# Tuning a nanobody against a Brucella RapZ domain protein

The target is a RapZ C-terminal domain-containing protein from Brucella.

Target sequence: MGLVMYKIMSFGFKYSRPRDIAVIDVRDMRNPHNNMRLRPLTGKDKAVQEFVRKDAQYEQIFDSAAHKLNETGSLAFGCLGGRHRSVAMAELLAAYLRSRGQEVLVIHRELGRFNSPIS

Starting nanobody: QVQLVETGGGLVQAGGSLRLSCAASGSPISKYTMGWFRQAPGKEREFVATITYVFGIEYYADSVKGRFTISRDNGKNMVYLQMHSLKPEDTAIYYCAARRGGFSRRASDYDYWGQGTQVTVSS

A model of the two together, with the target as the first chain:
């Protein structure tokens, strides 16, 4: 039996929706961008992950995502900008799966974008 | 199609520990999300903990988080609830339950139930 590598992507709905991958829409979760201390961070930061983990929808979204990922081998979390909520959910699910010995590839589509240099 | 039998209940002093066991028969539990619920006299059955069959994800009621641990052994067809730091308010009949599908905190979503085991925590 071969090793399965799960793929988890994060993206922003303000950009194009990824094709041929199941999408979990997390835009209804509270938006960390409205918190001044969280706004400059991303979902890779523990503070953002804790903010997301406390959302009332967190457990249902997490469980639904785990089941979908087990079914299909891949999924994408989407929030508006693709930098906070979707990134945090992807990181939290990946960390859990890795703690269970699973191989997981994580792609944060919007964090890898080349942006204008701003100081 | 799955039958569940709980054991391990008893009388324990506050601050003590107990381990509940749930033996399943008739079907492998590998296809089921397994849960523990409890019911105190005069109260509704309430969620305690669940462990999914997909990746073994554990969910806990806030009142037991950090004190209770759910686990499963699919090879032995067993589910466990390890309870530490017990309080008088943990006194209840504890039920093992099973469902197809994912996580749920609602007792009505569980199709199969054990007969329960009494846990009594004295102060």

Every structure and binding outcome here comes from computation, not measurement.

## Tyr59Asn + Gly102Thr

With Tyr59Asn + Gly102Thr (numbering each chain sequentially), is the binder predicted to hold the target more firmly?

Result: No, far less firmly.

Tyr59, in the binder's CDR2 loop, rests against target Glu59 and Asp63 and hydrogen-bonds to the latter, while Gly102 in CDR3 grazes target Asp63 and His67. The mutant cannot be placed reliably on the target, and either replacement could be responsible. We keep the starting design.

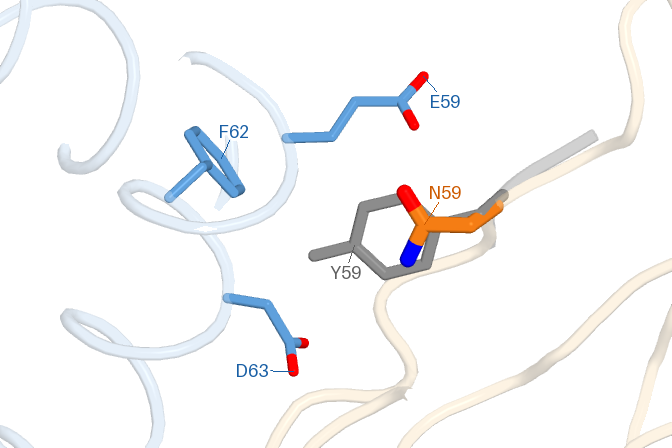
Tyr59Asn, with the old side chain in gray, the new one in orange, and target Glu59, Phe62 and Asp63 in blue. Dashes in these pictures mark polar contacts in a single prediction; the text follows the consensus of the predictions, so the two can differ.

## Thr52Ser

Would Thr52Ser hurt the binder's predicted grip?

Result: No, it improves it.

In CDR2, Thr52 only brushes target Asp63. Serine keeps the hydroxyl, drops a methyl group and lightly touches target His67 too. Such faint contacts do not clearly explain the gain, but this mutant becomes the best design so far.

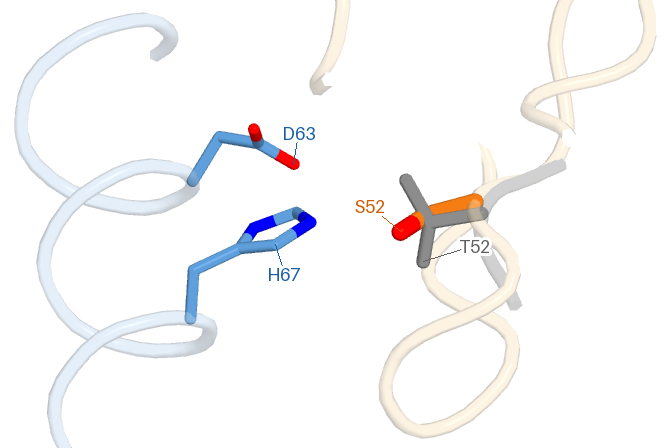
Thr52Ser beside target Asp63 and His67.

## Phe55Ile

Is the computed effect of Phe55Ile on affinity positive, negative or null?

Result: Strongly negative.

Phe55 in CDR2 nestles against target Tyr6, Ala66, Asn70, Leu97 and Gln102, and makes a backbone hydrogen bond to target Tyr96. With isoleucine, no convincing complex emerges. A smaller, branched side chain probably cannot cover this patch as a ring does, so Phe55 stays.

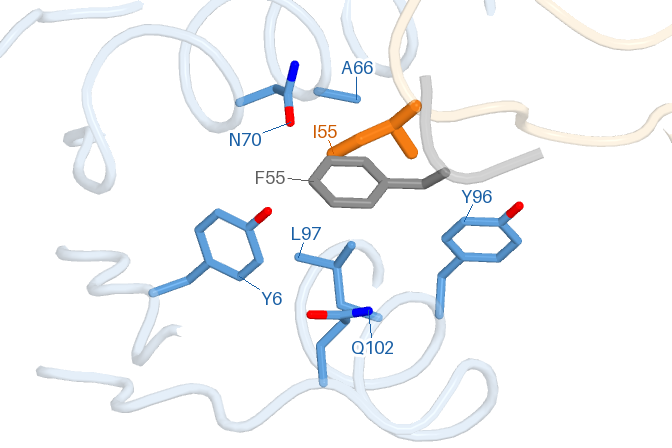
Phe55Ile among target Tyr6, Ala66, Asn70, Tyr96, Leu97 and Gln102.

## Ile57Tyr

If we make Ile57Tyr, do we lose predicted affinity?

Result: Yes, it falls sharply.

Ile57 in CDR2 lies against the rings of target Phe62 and Tyr96, a natural setting for a hydrophobic side chain. Tyrosine may be too bulky here, though the mutant's placement is too uncertain to confirm that. We keep Ile57.

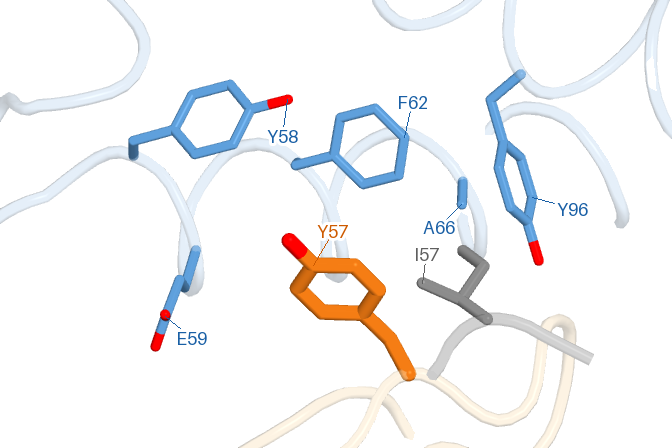
Ile57Tyr with nearby target residues, including Phe62 and Tyr96.

## Phe55Leu + Arg105Asn

Would Phe55Leu + Arg105Asn give a firmer modelled hold?

Result: No, a much weaker one.

The pair removes both the binder's ring at 55 and the charge that lets Arg105, in CDR3, form a salt bridge with target Glu59. No dependable binding arrangement is found, and this mutant cannot separate the two losses. Neither replacement is kept.

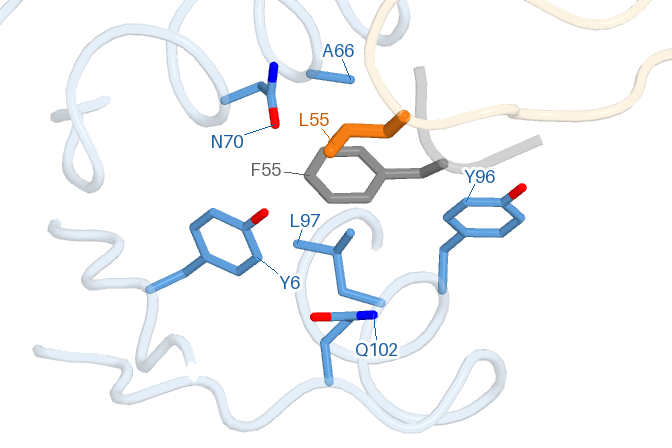
Phe55Leu with target residues including Tyr6, Asn70 and Leu97.

## Phe55Val

Is Phe55Val expected to hurt the binder's grip?

Result: Yes, severely.

Valine is smaller still than isoleucine, and it too leaves the binder without a trustworthy position. It likely falls short of the surface that Phe55 spans between target Tyr6, Ala66 and Leu97, and we discard it.

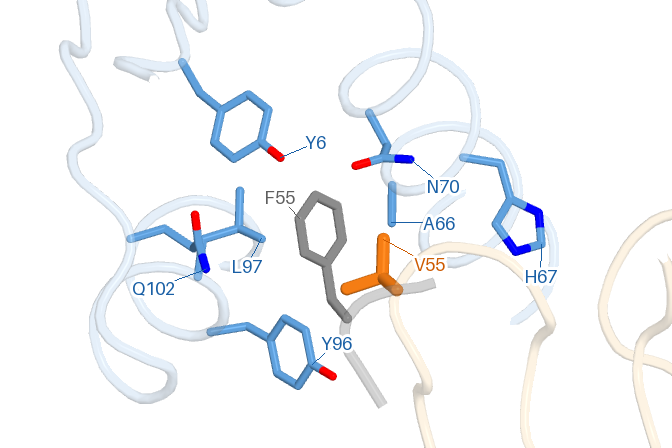
Phe55Val facing target residues including Tyr6, Ala66 and Leu97.

## Phe55Leu

On its own, does Phe55Leu have a positive, negative or null effect on predicted affinity?

Result: Negative, by a wide margin.

Even with binder Arg105 intact, leucine yields no reliable complex, so the earlier pair says little about Arg105Asn. With isoleucine, valine and leucine all faring badly, hydrophobicity alone seems insufficient at 55. The ring stays.

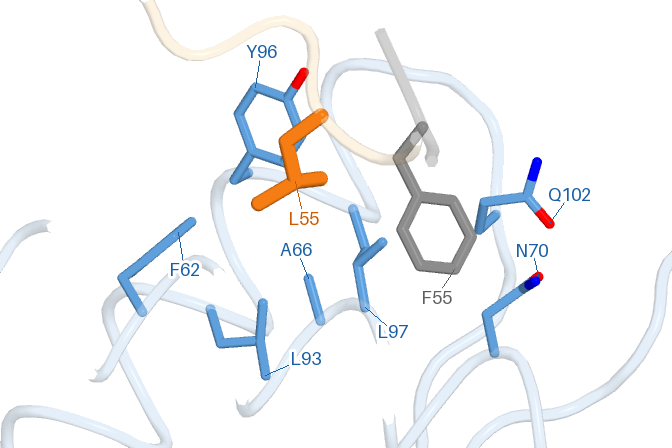
Phe55Leu near target residues including Phe62, Leu93, Tyr96 and Leu97.

## Gly56Glu + Tyr59Trp

Does Gly56Glu + Tyr59Trp cost us computed affinity?

Result: No, we gain it.

Binder Glu56 keeps glycine's backbone hydrogen bond to target Tyr96 and adds a salt bridge to target Arg100. Binder Trp59 gives up tyrosine's hydrogen bond to target Asp63 and lays its larger ring against target Tyr58, Glu59 and Phe62. Charge pairing, broader packing or both may help, and both replacements join Ser52 in the best design so far.

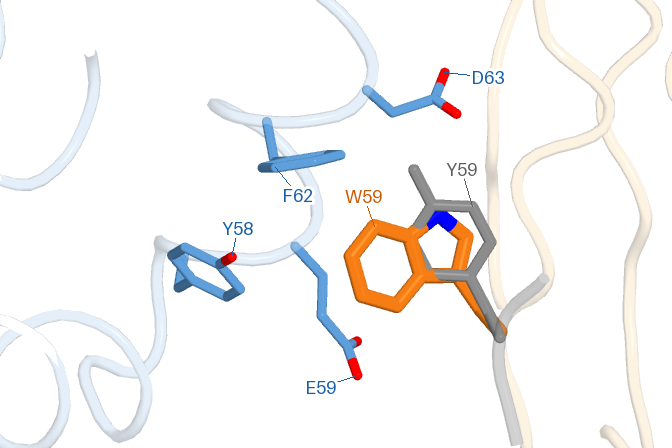
Tyr59Trp against target Tyr58, Glu59, Phe62 and Asp63.

## Val54Pro + Trp59Phe

With Val54Pro + Trp59Phe, should we expect the binder to hold on more firmly?

Result: No, much less firmly.

Val54 in CDR2 sits against Ala66, His67 and Asn70 on a target helix. Proline could distort the binder's loop, while phenylalanine offers target Tyr58, Glu59 and Phe62 less surface than tryptophan does. With no credible structure to distinguish these explanations, we drop the pair.

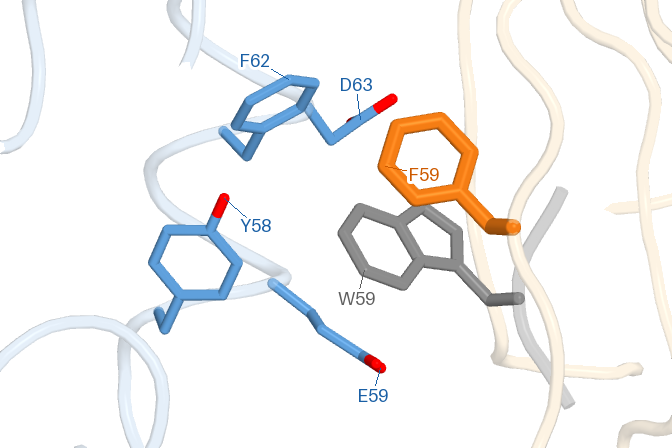
Trp59Phe alongside target Tyr58, Glu59, Phe62 and Asp63.

## Ile57Phe + Gly102Ser

Would Ile57Phe + Gly102Ser loosen the modelled grip?

Result: Yes, greatly.

The mutant has no well-defined position on the target and is set aside. As with tyrosine, a ring at 57 may fit poorly against target Phe62 and Tyr96. However, serine also adds a side chain where binder Gly102 skims target Asp63 and His67, so the cause remains open.

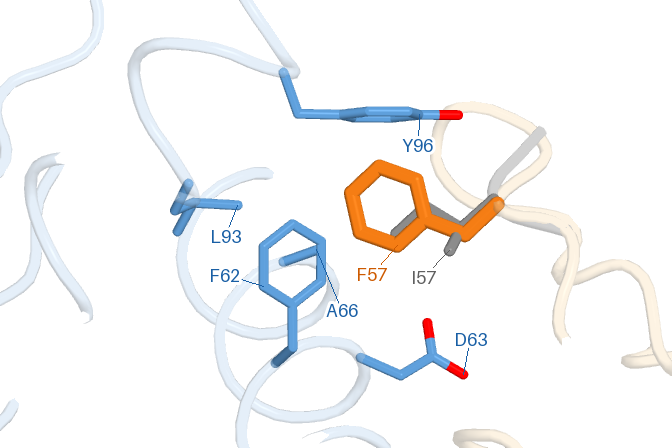
Ile57Phe near target Phe62, Asp63, Ala66, Leu93 and Tyr96.

## Glu56Trp + Gly102His

Is the predicted effect of Glu56Trp + Gly102His on affinity positive, negative or null?

Result: Negative.

Binder Trp56 leans on target Arg100 and makes backbone hydrogen bonds to it and Tyr96, but the salt bridge is gone. Binder His102 hydrogen-bonds to target Ser64 and presses against Ser64 and His67. The new contacts may not repay the lost charge pairing or glycine's flexibility, so Glu56 and Gly102 remain.

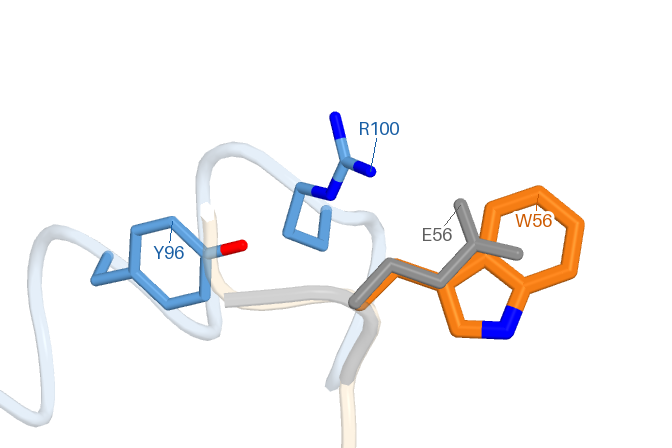
Glu56Trp next to target Tyr96 and Arg100.

## Ser52Ala

If we make Ser52Ala, is affinity expected to drop?

Result: Yes, it falls.

In the best design so far, Ser52 now hydrogen-bonds to target His67. Alanine has no hydroxyl and merely grazes target Asp63. This single replacement suggests that the hydroxyl matters as well as small size, and we retain serine.

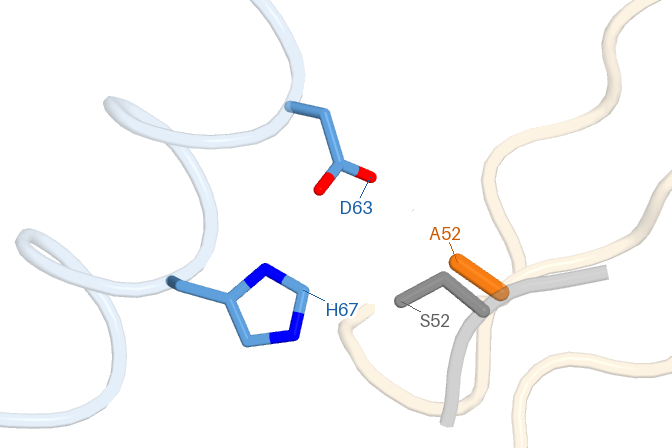
Ser52Ala with target Asp63 and His67.

## Ser52Asp + Arg105Leu

Does Ser52Asp + Arg105Leu make the computed hold any firmer?

Result: No, far weaker.

Aspartate replaces the serine that bonds to target His67 and brings a negative charge near target Asp63. Leucine cannot reproduce the arginine's salt bridge to target Glu59. Either could explain why no reliable complex is predicted, and neither is carried forward.

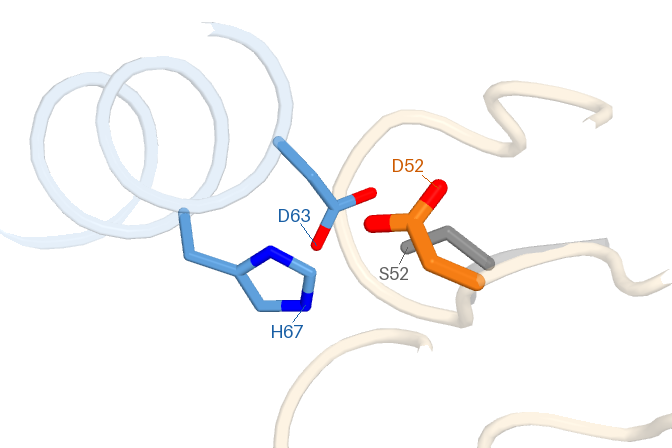
Ser52Asp, overlaid on the earlier design's pose, near target Asp63 and His67.

## Phe55Trp + Phe103Asn

Would Phe55Trp + Phe103Asn harm the predicted grip?

Result: No, it strengthens it.

Binder Trp55 keeps phenylalanine's contacts and extends its packing to target Leu69, Tyr96 and Arg100, consistent with a patch that suits a broad ring. In CDR3, Asn103 loses phenylalanine's packing against target Glu59 and Gln60, but adds a hydrogen bond to target Asp63 alongside the existing backbone one. Binder Trp59 also shifts, leaving target Tyr58 and Phe62 for Gln60 and Asp63.

Neither replacement can take sole credit, and both enter the best design so far.

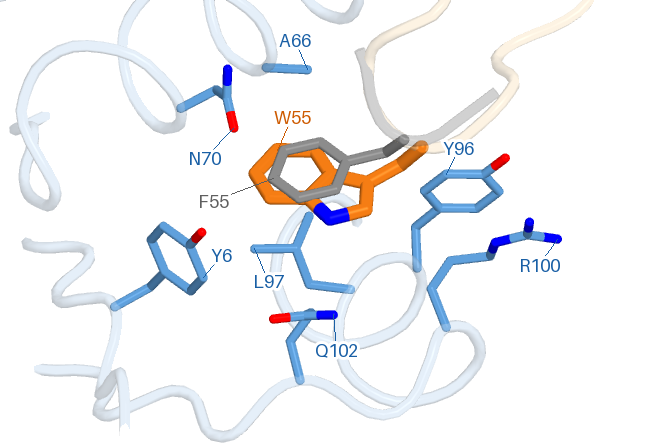
Phe55Trp among target residues including Tyr6, Tyr96, Leu97 and Arg100.

## Trp59Tyr

Is the modelled effect of Trp59Tyr on affinity positive, negative or null?

Result: Negative.

The restored tyrosine hydrogen-bonds to the backbone of target Glu59 and still lies against Glu59 and Asp63, but no longer against Gln60. Binder Trp55 also loses its packing with target Tyr96. The larger ring at 59 appears to be worth more than the hydrogen bond, so Trp59 stays.

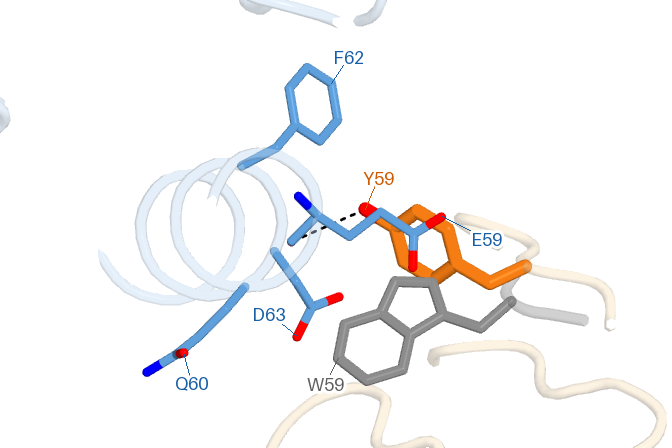
Trp59Tyr beside target Glu59, Gln60, Phe62 and Asp63.

## Ser52Asn + Glu56Met

Do we lose predicted affinity with Ser52Asn + Glu56Met?

Result: Yes, a great deal.

Binder Asn52 hydrogen-bonds to target Asp63 instead of His67. Binder Met56 hardly reaches target Tyr96 and Arg100, losing glutamate's backbone hydrogen bond and salt bridge, and binder Val54 slips off target Ala66. Both replacements may contribute, and neither is kept.

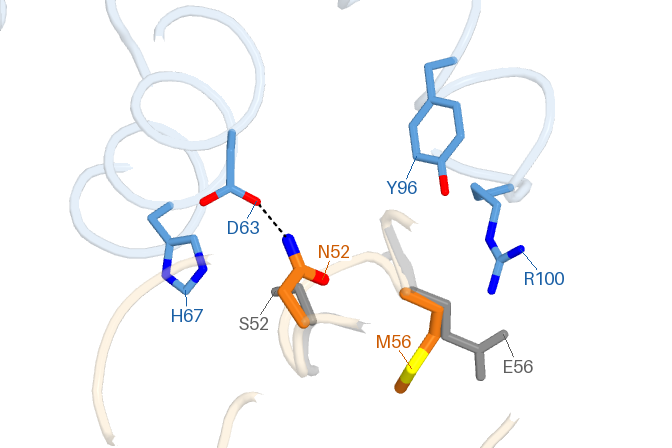
Ser52Asn + Glu56Met with target Asp63, His67, Tyr96 and Arg100.

## The final design

The best design overall carries Thr52Ser + Phe55Trp + Gly56Glu + Tyr59Trp + Phe103Asn. It is predicted to bind far better than the starting nanobody, with moderate confidence in the modelled interface.

Final sequence: QVQLVETGGGLVQAGGSLRLSCAASGSPISKYTMGWFRQAPGKEREFVATISYVWEIEWYADSVKGRFTISRDNGKNMVYLQMHSLKPEDTAIYYCAARRGGNSRRASDYDYWGQGTQVTVSS

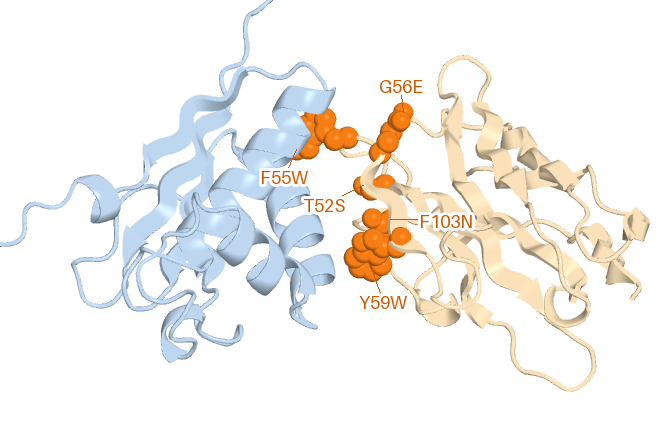
The final complex, with the target in pale blue, the binder in pale orange and the changed side chains as orange spheres.

## What this target wants

The predictions favor an interface carried mainly by CDR2, lying against the target's helices. Binder position 55 calls for a large aromatic ring against target Tyr6, Ala66 and Leu97. Around it, they favor serine at 52 to bond with target His67, isoleucine at 57 against target Phe62 and Tyr96, and tryptophan over tyrosine at 59.

Other preferences are less certain because they rest on paired replacements. These are glutamate at 56 opposite target Arg100, asparagine at 103 bonding to target Asp63, arginine at 105 opposite target Glu59, and the original Val54 and Gly102.

The predictions argue most clearly against aliphatic side chains at 55, tyrosine at 57 and loss of the hydroxyl at 52. Phenylalanine at 57, proline at 54, and aspartate or asparagine at 52 also look risky, although none is tested alone.